A tryptophan in a loop of ryncolin-1-like isoform X1, from Styela clava, was the most distinctive residue of this binding site. It offered a broad ring for packing and an NH for hydrogen bonding, with acidic residues, a leucine and a proline nearby. All structures and binding outcomes described here were computed, and none was measured at the bench.

Target sequence: MMWTGNTKSFFLVNFIILQYFACESQASISLGTCHLSCNEDEAQLPSCEEGPPGPPGERGPEGPRGMMGPEGPPSTCCEDLVERHEQLEHQVQELNEWTFPRDCAAVKSHVISSGTYVIHPFKESKQGVQVYCDQETDGGGWIVIQRRLDGSEDFYRDWNDYVTGFGYTEREFWLGLETMHKISTNGLHEIRFDFITRDNEKLFAKYGQFQIAGAEDNYRITITGYSGNAGDSMEYHNNNQFSTMDQENDLDPGKNCAEEYKGGWWYNWCHHANLNGLYADITSTKGLSWYKWKNTYTPFAKFVEIKIRKSAVPDL

Starting minibinder, 67 residues: MFEFLLELLDESGGGMTLQDVYDFLDDLKHYFEDNFDLTSEERRELNKYFKEVYKKMSEEIERRKKE

Folding the sequences together gives this model.
Amino acid sequence: MMWTGNTKSFFLVNFIILQYFACESQASISLGTCHLSCNEDEAQLPSCEEGPPGPPGERGPEGPRGMMGPEGPPSTCCEDLVERHEQLEHQVQELNEWTFPRDCAAVKSHVISSGTYVIHPFKESKQGVQVYCDQETDGGGWIVIQRRLDGSEDFYRDWNDYVTGFGYTEREFWLGLETMHKISTNGLHEIRFDFITRDNEKLFAKYGQFQIAGAEDNYRITITGYSGNAGDSMEYHNNNQFSTMDQENDLDPGKNCAEEYKGGWWYNWCHHANLNGLYADITSTKGLSWYKWKNTYTPFAKFVEIKIRKSAVPDL
Amino acid sequence: MFEFLLELLDESGGGMTLQDVYDFLDDLKHYFEDNFDLTSEERRELNKYFKEVYKKMSEEIERRKKE
Repeated sequence: MMWTGNTKSFFLVNFIILQYFACESQASISLGTCHLSCNEDEAQLPSCEEGPPGPPGERGPEGPRGMMGPEGPPSTCCEDLVERHEQLEHQVQELNEWTFPRDCAAVKSHVISSGTYVIHPFKESKQGVQVYCDQETDGGGWIVIQRRLDGSEDFYRDWNDYVTGFGYTEREFWLGLETMHKISTNGLHEIRFDFITRDNEKLFAKYGQFQIAGAEDNYRITITGYSGNAGDSMEYHNNNQFSTMDQENDLDPGKNCAEEYKGGWWYNWCHHANLNGLYADITSTKGLSWYKWKNTYTPFAKFVEIKIRKSAVPDL
Repeated sequence: MFEFLLELLDESGGGMTLQDVYDFLDDLKHYFEDNFDLTSEERRELNKYFKEVYKKMSEEIERRKKE
């Protein structure tokens, strides 16, 4: 007589629910205890309270001199020199941004058209990175990291190709995980997904917090702060490692998601988004899927563009 | 859950396959997704747990074939 999965599933579900809640209860207690310990251990103190709020010298790490009033003769000459120094610093900064733009927002300050540019996002390197800048969408300044529009580029690539990047910035391409990692860890970034449907409808999903880890954590994605009209298909992928056909980091116990769905992605078990999938597949889950658009895996987009920029955070 | 699946494996007289384990875990994944408002972290941790259970079952099924 064959065993009945339904009855065993019911008991197993109750068993898993009990284990799940027991783990959460224990984690809550541990988080409470860890909160006390971690805050005390992690509480590093720059001596912010050491200096009064008086005007500190900002140039060195030395504290303020501890005096407030004028020292020496009040002089418009010193004020003039400070103003000239500040003007010169501003001019040098503008020249540097014109010559070695750090990102597409810096390019936009001098060039308002979208296109392929060289940016210099890495502080300790003069190496430029060829990127496509979208200067039109949502105020511009977007570094495009991926585009799909005609199926001309093969996205069924191995790990090394996804790490280093492939394709052409004027057509279909992938920027590369290592470049994306280095950019995304230099200040808070937002990510935007743009779609044009086969019915010429424009959709987007935007996330106010985006980062990917380095190679040591297989480029794990952090993606939160959803807004837009396409639906939140990336929540399912949040905190997953990147996977390719030759590097399985997914959470499907029995299948290789990247091999099954024909692309590199932050696969779970397996996806709600498959934007590196088969462009020509317009009927199956192996195509360019975005599940939360109408709660279907049916591919709908003829155009996809993924892009990042620094978030508009308050000045420090 | 590994111990529970071992009991099912024993009761089946060795008739339970690794595909049966996969199908059972897939059913549980859908059950949790349909019946709870899980956060993305909770879903990820649950799927990690199912993957670990599957791995243990795969090793045990292979061990029993060598006997």

The binder's second and third helices met that tryptophan, Trp269, and the target loop from Asp250 to Lys255. The third helix also reached the target's Glu235 and Tyr236, while the first helix and part of the second lay against the target's largely hydrophobic N-terminal stretch.

## Variant 1: p.Glu11Ala

Following p.Glu11Ala, the binder was predicted to hold the target about as tightly as the starting design. Glu11, in the first helix, had formed a salt bridge with target Lys8. Alanine made no lasting contact, and the binder shifted its position. The bridge probably contributed little, as is common for charge pairs exposed to water. The mutation was not kept.

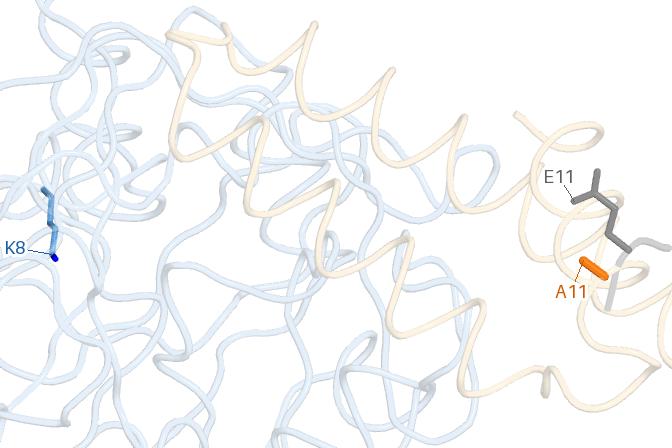
The p.Glu11Ala site with target Lys8, showing the old side chain in gray, the new one in orange and the target in blue. In every panel, a dashed line is a polar contact in that particular model; the description keeps to bonds found in a majority of the models.

## Variant 2: p.Gly15Lys

In the presence of p.Gly15Lys, modelled binding appeared essentially unaffected. Neither glycine nor lysine at this binder loop position engaged the target consistently, so the added charge apparently found no partner. The starting design remained the best so far.

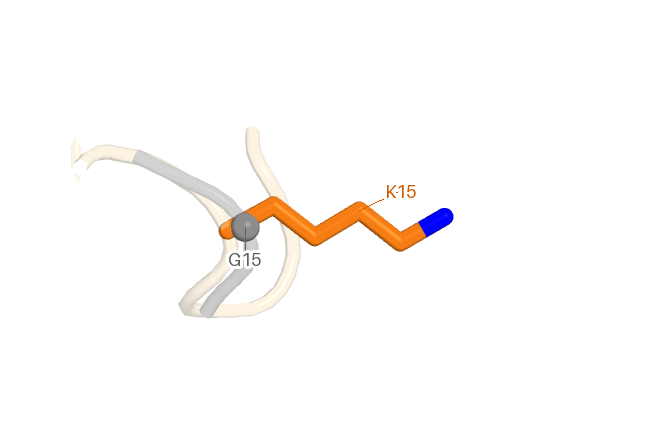
The p.Gly15Lys site, with no target residue near enough to be drawn.

## Variant 3: p.Tyr22Val and p.Leu46Met

In the variant with p.Tyr22Val and p.Leu46Met, predicted recognition of the target was far poorer than in the best design so far. Tyr22, in the second helix, had hydrogen-bonded to target Asp252 and Trp269 and rested against both, as well as Pro253, Gly254 and Lys255. Leu46, in the third helix, had no regular target partner.

The variant could not be placed reliably on the target. Valine is short and has no polar side-chain group, which may explain the loss, although an effect of the methionine could not be excluded. Both mutations were dropped.

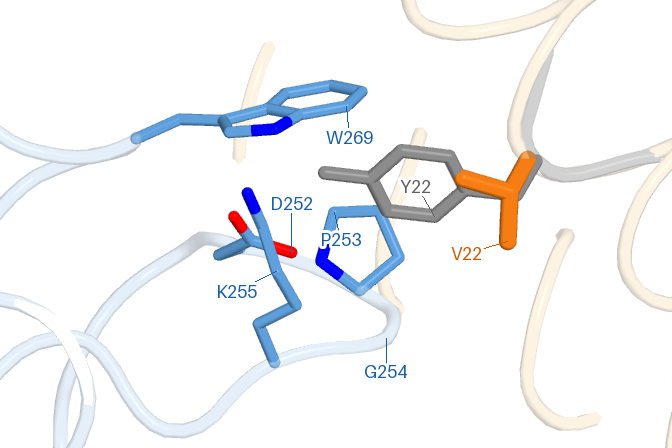
The p.Tyr22Val mutation, overlaid on the earlier design's pose, with target Asp252 to Lys255 and Trp269.

## Variant 4: p.Tyr22Leu and p.Lys48Arg

As far as computed binding went, p.Tyr22Leu together with p.Lys48Arg was highly detrimental. Lys48, in the third helix, had leaned on target Leu251, but no trustworthy arrangement emerged from which to read the new contacts. Leucine, like valine, could not replace the hydrogen bonds of binder Tyr22. This suggested that a purely aliphatic side chain suited position 22 poorly, though each test included a second mutation. Neither change was retained.

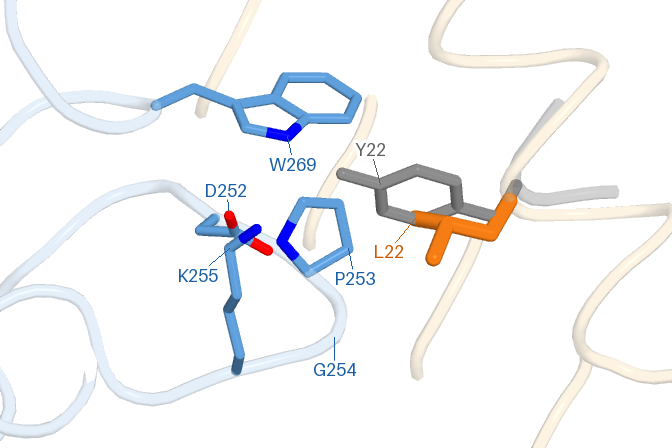
The p.Tyr22Leu mutation beside target Asp252 to Lys255 and Trp269.

## Variant 5: p.Tyr22Gln and p.Arg44Asn

Set against the best design so far, p.Tyr22Gln with p.Arg44Asn gave far stronger predicted binding. Gln22 preserved the hydrogen bond to target Asp252 and the contact with Pro253, and added a bond to the Gly254 backbone. It no longer reached target Trp269, but binder Asp26 now hydrogen-bonded to that residue, and binder Leu25 settled against both Trp269 and Pro253.

In the third helix, Arg44 had touched target Asn239 and Leu251 while holding its positive charge close to that of Arg220. The neutral Asn44 stayed against Leu251 and hydrogen-bonded to target Asn268 and the Asn238 backbone. Binder Ser40 lost its contact with target Glu235. Relief of repulsion and better-placed polar groups plausibly explained the gain, but the credit could not be divided between the mutations. Both were carried forward.

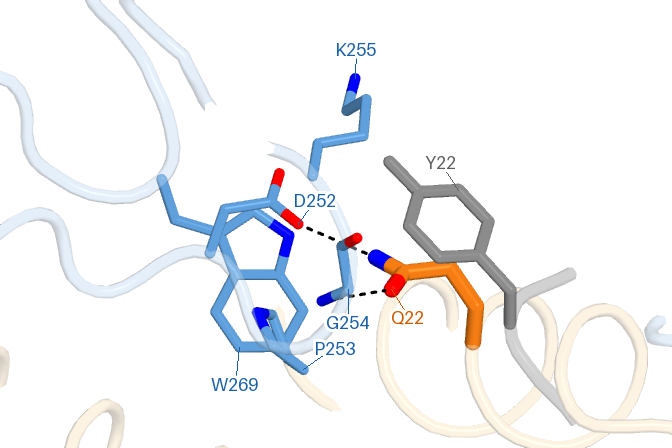
The p.Tyr22Gln mutation beside target Asp252 to Lys255 and Trp269.

## Variant 6: p.Phe50Leu

Following p.Phe50Leu, the binder was expected to bind less tightly than Variant 5. Both side chains at this third-helix position touched target Trp269, but leucine probably matched the flat indole less well than an aromatic ring did. Elsewhere, binder Leu8 lost contact with target Trp3. Phe50 was retained.

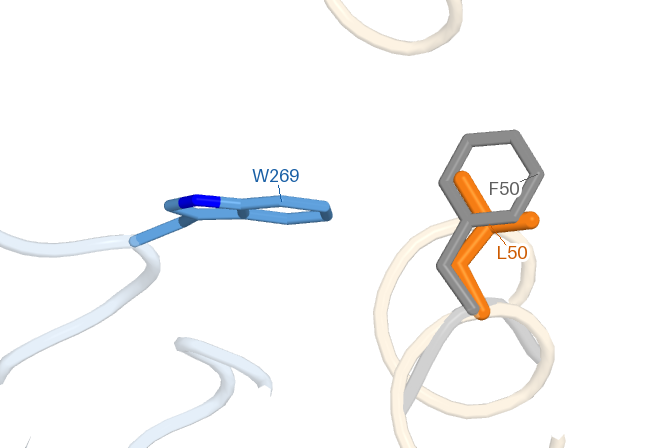
The p.Phe50Leu mutation next to target Trp269.

## Variant 7: p.Phe24Asp and p.Lys51His

In the presence of p.Phe24Asp and p.Lys51His, predicted binding appeared greatly diminished. Phe24, in the second helix, had rested on target Trp3. Lys51, in the third, had formed salt bridges with target Glu248 and Asp250, hydrogen-bonded to the backbone at Asp250 and Asp252, and lain along Leu251 to Pro253.

No dependable complex was obtained. Histidine, shorter and mostly uncharged, was unlikely to sustain that network, while aspartate put a charge at a hydrophobic contact. Either could have caused the loss, and both were discarded.

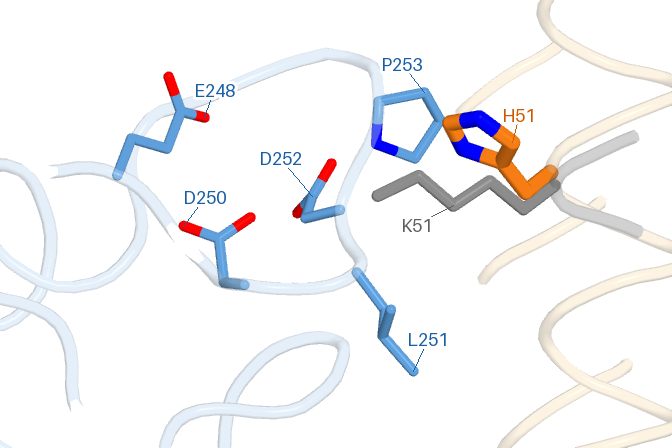
The p.Lys51His mutation with target Glu248 and Asp250 to Pro253.

## Variant 8: p.Lys29Ile

In the p.Lys29Ile variant, modelled recognition was far poorer than in the best design so far. Lys29, in the second helix, had lain against target Trp269 and hydrogen-bonded to its backbone. Isoleucine kept only the packing. The binder moved, and its Met1 and Leu46 lost contact with target Ile16 and Tyr20, respectively. A long, flexible, charged side chain may have fitted here better than a stiff, branched one. Lys29 stayed.

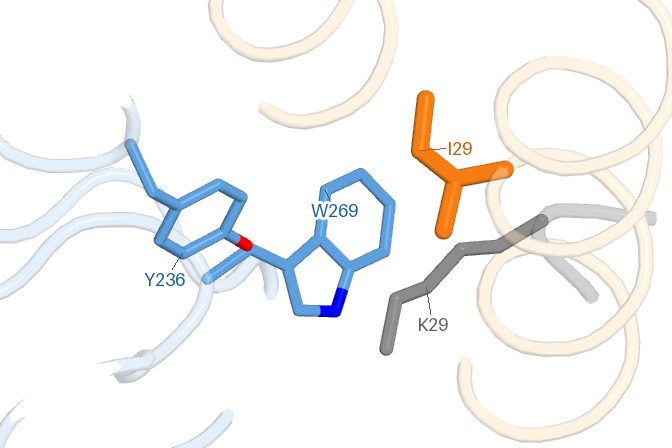
The p.Lys29Ile mutation with target Tyr236 and Trp269.

## Variant 9: p.Asn47Phe

For predicted binding to the target, p.Asn47Phe was beneficial. Asn47, in the third helix, had touched target Leu251 and Trp269 and hydrogen-bonded to Asn268. Phenylalanine gave up that bond but packed against all three and also reached Tyr236, suggesting that its ring filled the space between them more completely.

The gain came even though binder Phe24 left target Trp3 and binder Lys29 lost its bond to the Trp269 backbone. That bond alone was therefore unlikely to explain Variant 8. With Phe47 added to Gln22 and Asn44, this became the best design so far.

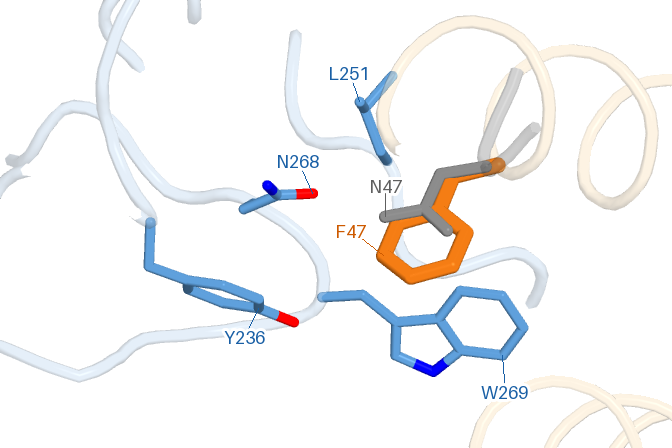
The p.Asn47Phe mutation among target Tyr236, Leu251, Asn268 and Trp269.

## Variant 10: p.Arg43Gln

Compared with the best design so far, p.Arg43Gln gave weaker computed binding. Arg43, in the third helix, had formed a salt bridge with target Glu235, hydrogen-bonded to its backbone and rested on Tyr236. Glutamine only grazed target Tyr236 and Asn268, and the binder changed position. Arginine's charge and reach both seemed useful here, and it was retained.

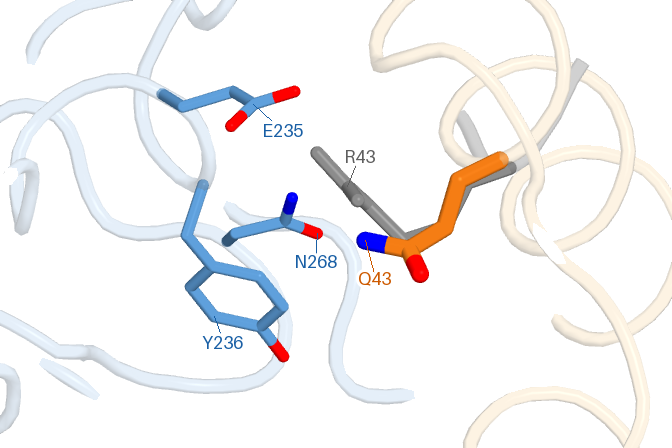
The p.Arg43Gln mutation with target Glu235, Tyr236 and Asn268.

## Variant 11: p.Lys56Met

Following p.Lys56Met, the binder was predicted to bind about as tightly as the best design so far. Neither residue at this third-helix position made a persistent target contact, which probably explained why removing the charge mattered little. The mutation was not adopted.

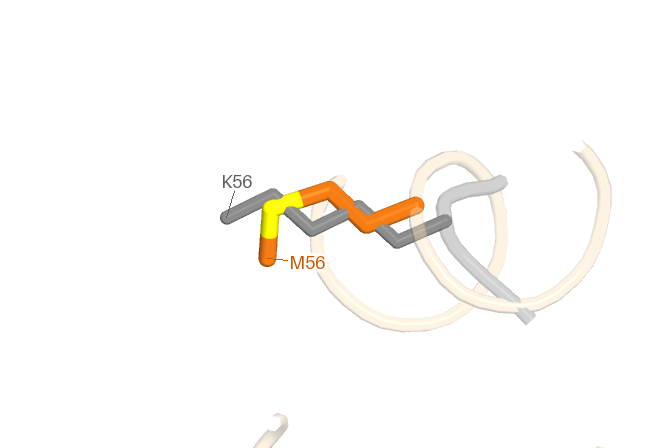
The p.Lys56Met site, with no target residue close enough to show.

## Variant 12: p.Lys29Met and p.Phe47Ala

With p.Lys29Met and p.Phe47Ala present, modelled binding appeared sharply diminished. Met29 still lay against target Trp269, as lysine had. Ala47 touched target Leu251 and Trp269 but no longer reached Tyr236 or Asn268. Binder Arg43 exchanged its hold on target Glu235 for hydrogen bonds to those two residues, and binder Asn44 lost its bond to the target's Asn238 backbone.

Removing the ring probably left a gap and disturbed the neighbouring polar contacts, although the loss of lysine could also have contributed. Neither mutation was kept.

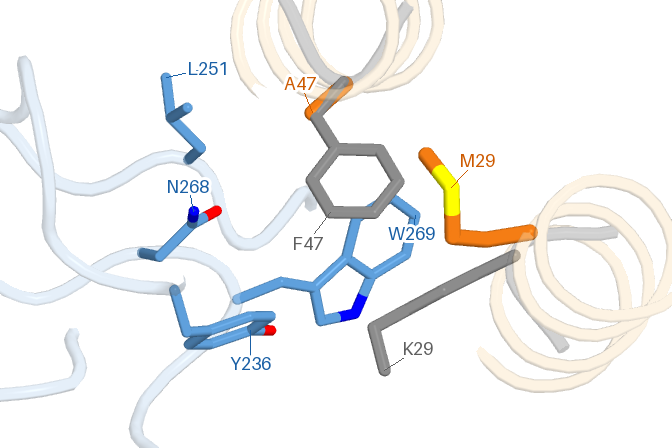
The p.Phe47Ala and p.Lys29Met mutations with target Tyr236, Leu251, Asn268 and Trp269.

## Variant 13: p.Asp26Lys

In the p.Asp26Lys variant, predicted recognition was poorer than in the best design so far. Asp26, in the second helix, had hydrogen-bonded to target Trp269, whereas lysine, whose side chain cannot accept such a bond, merely brushed it. Binder Leu25 also left Trp269, and Gln22 lost its bonds to target Asp252 and Gly254. New contacts from binder Ser40 to target Asn238 and from binder Lys51 to target Asp252 evidently did not compensate. Asp26 stayed.

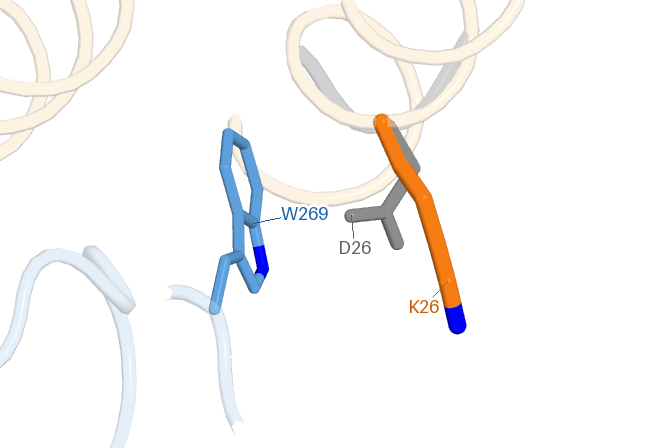
The p.Asp26Lys mutation near target Trp269, with the old binder overlaid on the new pose.

## Variant 14: p.Lys51Glu

As far as predicted binding went, p.Lys51Glu was severely detrimental. Lys51 had paired with target Glu248 and Asp250 and donated hydrogen bonds to that loop's backbone, whereas the variant had no reliable placement. Glutamate could not donate those bonds and would presumably be repelled by both acids. This single mutation showed that position 51 mattered in its own right, and it was rejected.

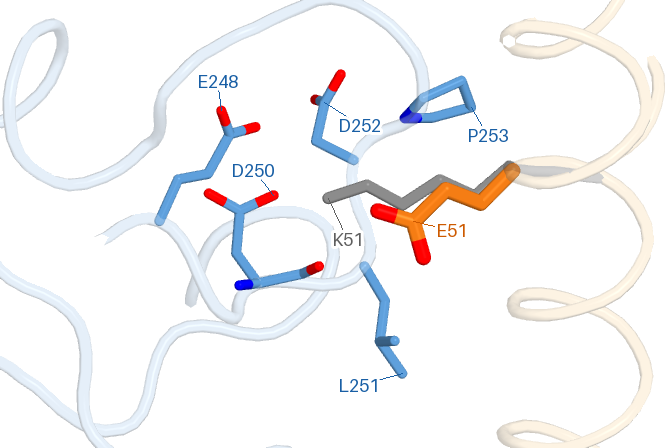
The p.Lys51Glu mutation, overlaid on the earlier design's pose, with target Glu248 and Asp250 to Pro253.

## Variant 15: p.Leu25Glu

Against the best design so far, p.Leu25Glu gave far weaker modelled binding. Leu25, in the second helix, had spanned target Pro253 and Trp269, but glutamate touched only the tryptophan. The binder shifted and its Gln22 lost the bond to target Asp252, while binder Leu8 and Lys51 gained contacts with target Lys8 and Asp252, respectively. Placing a carboxylate against nonpolar rings, near an acidic loop, was probably costly. Leu25 was retained.

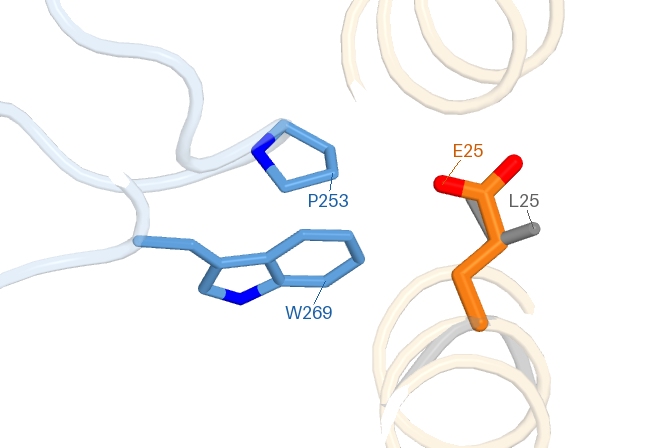
The p.Leu25Glu mutation with target Pro253 and Trp269, with the old binder overlaid on the new pose.

## What the target wanted

The best design overall was Variant 9, carrying p.Tyr22Gln, p.Arg44Asn and p.Asn47Phe. Its interface was modelled with confidence, and its predicted binding was far better than that of the start.

Final sequence: MFEFLLELLDESGGGMTLQDVQDFLDDLKHYFEDNFDLTSEERNELFKYFKEVYKKMSEEIERRKKE

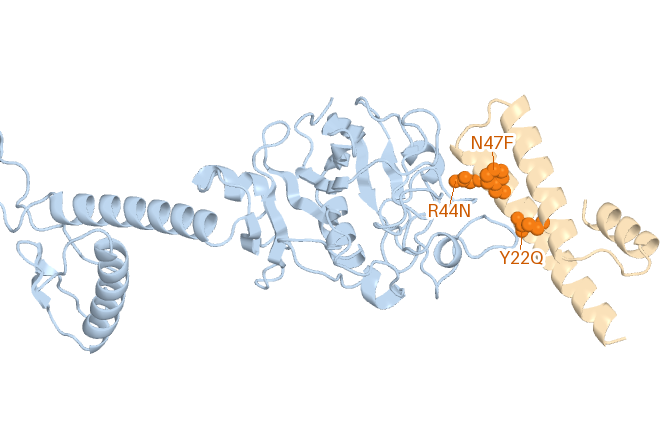
The whole final complex, with the target in pale blue, the binder in pale orange and the side chains changed from the start as orange spheres.

The predictions favored hydrophobic packing around target Trp269, supplied by the binder's second and third helices: leucine at 25, aromatic rings at 47 and 50, and the long side chain of lysine at 29. They also favored positive charges facing the target's acids, with binder Lys51 at Glu248 and Asp250 and binder Arg43 at Glu235. Hydrogen bonds completed the interface, from an acceptor at binder position 26 and from neutral amides at 22 and 44, the latter two tested only together. Binder positions 11, 15 and 56 tolerated the substitutions tried, without benefit.

On the binder, the predictions argued against reversing the charge at 26 or 51, introducing an acid at 25, or using isoleucine at 29, glutamine at 43 or leucine at 50. With less certainty, because the mutations came in pairs, they also disfavored an aliphatic residue at 22, a small one at 47, and a positive charge at 44 beside target Arg220.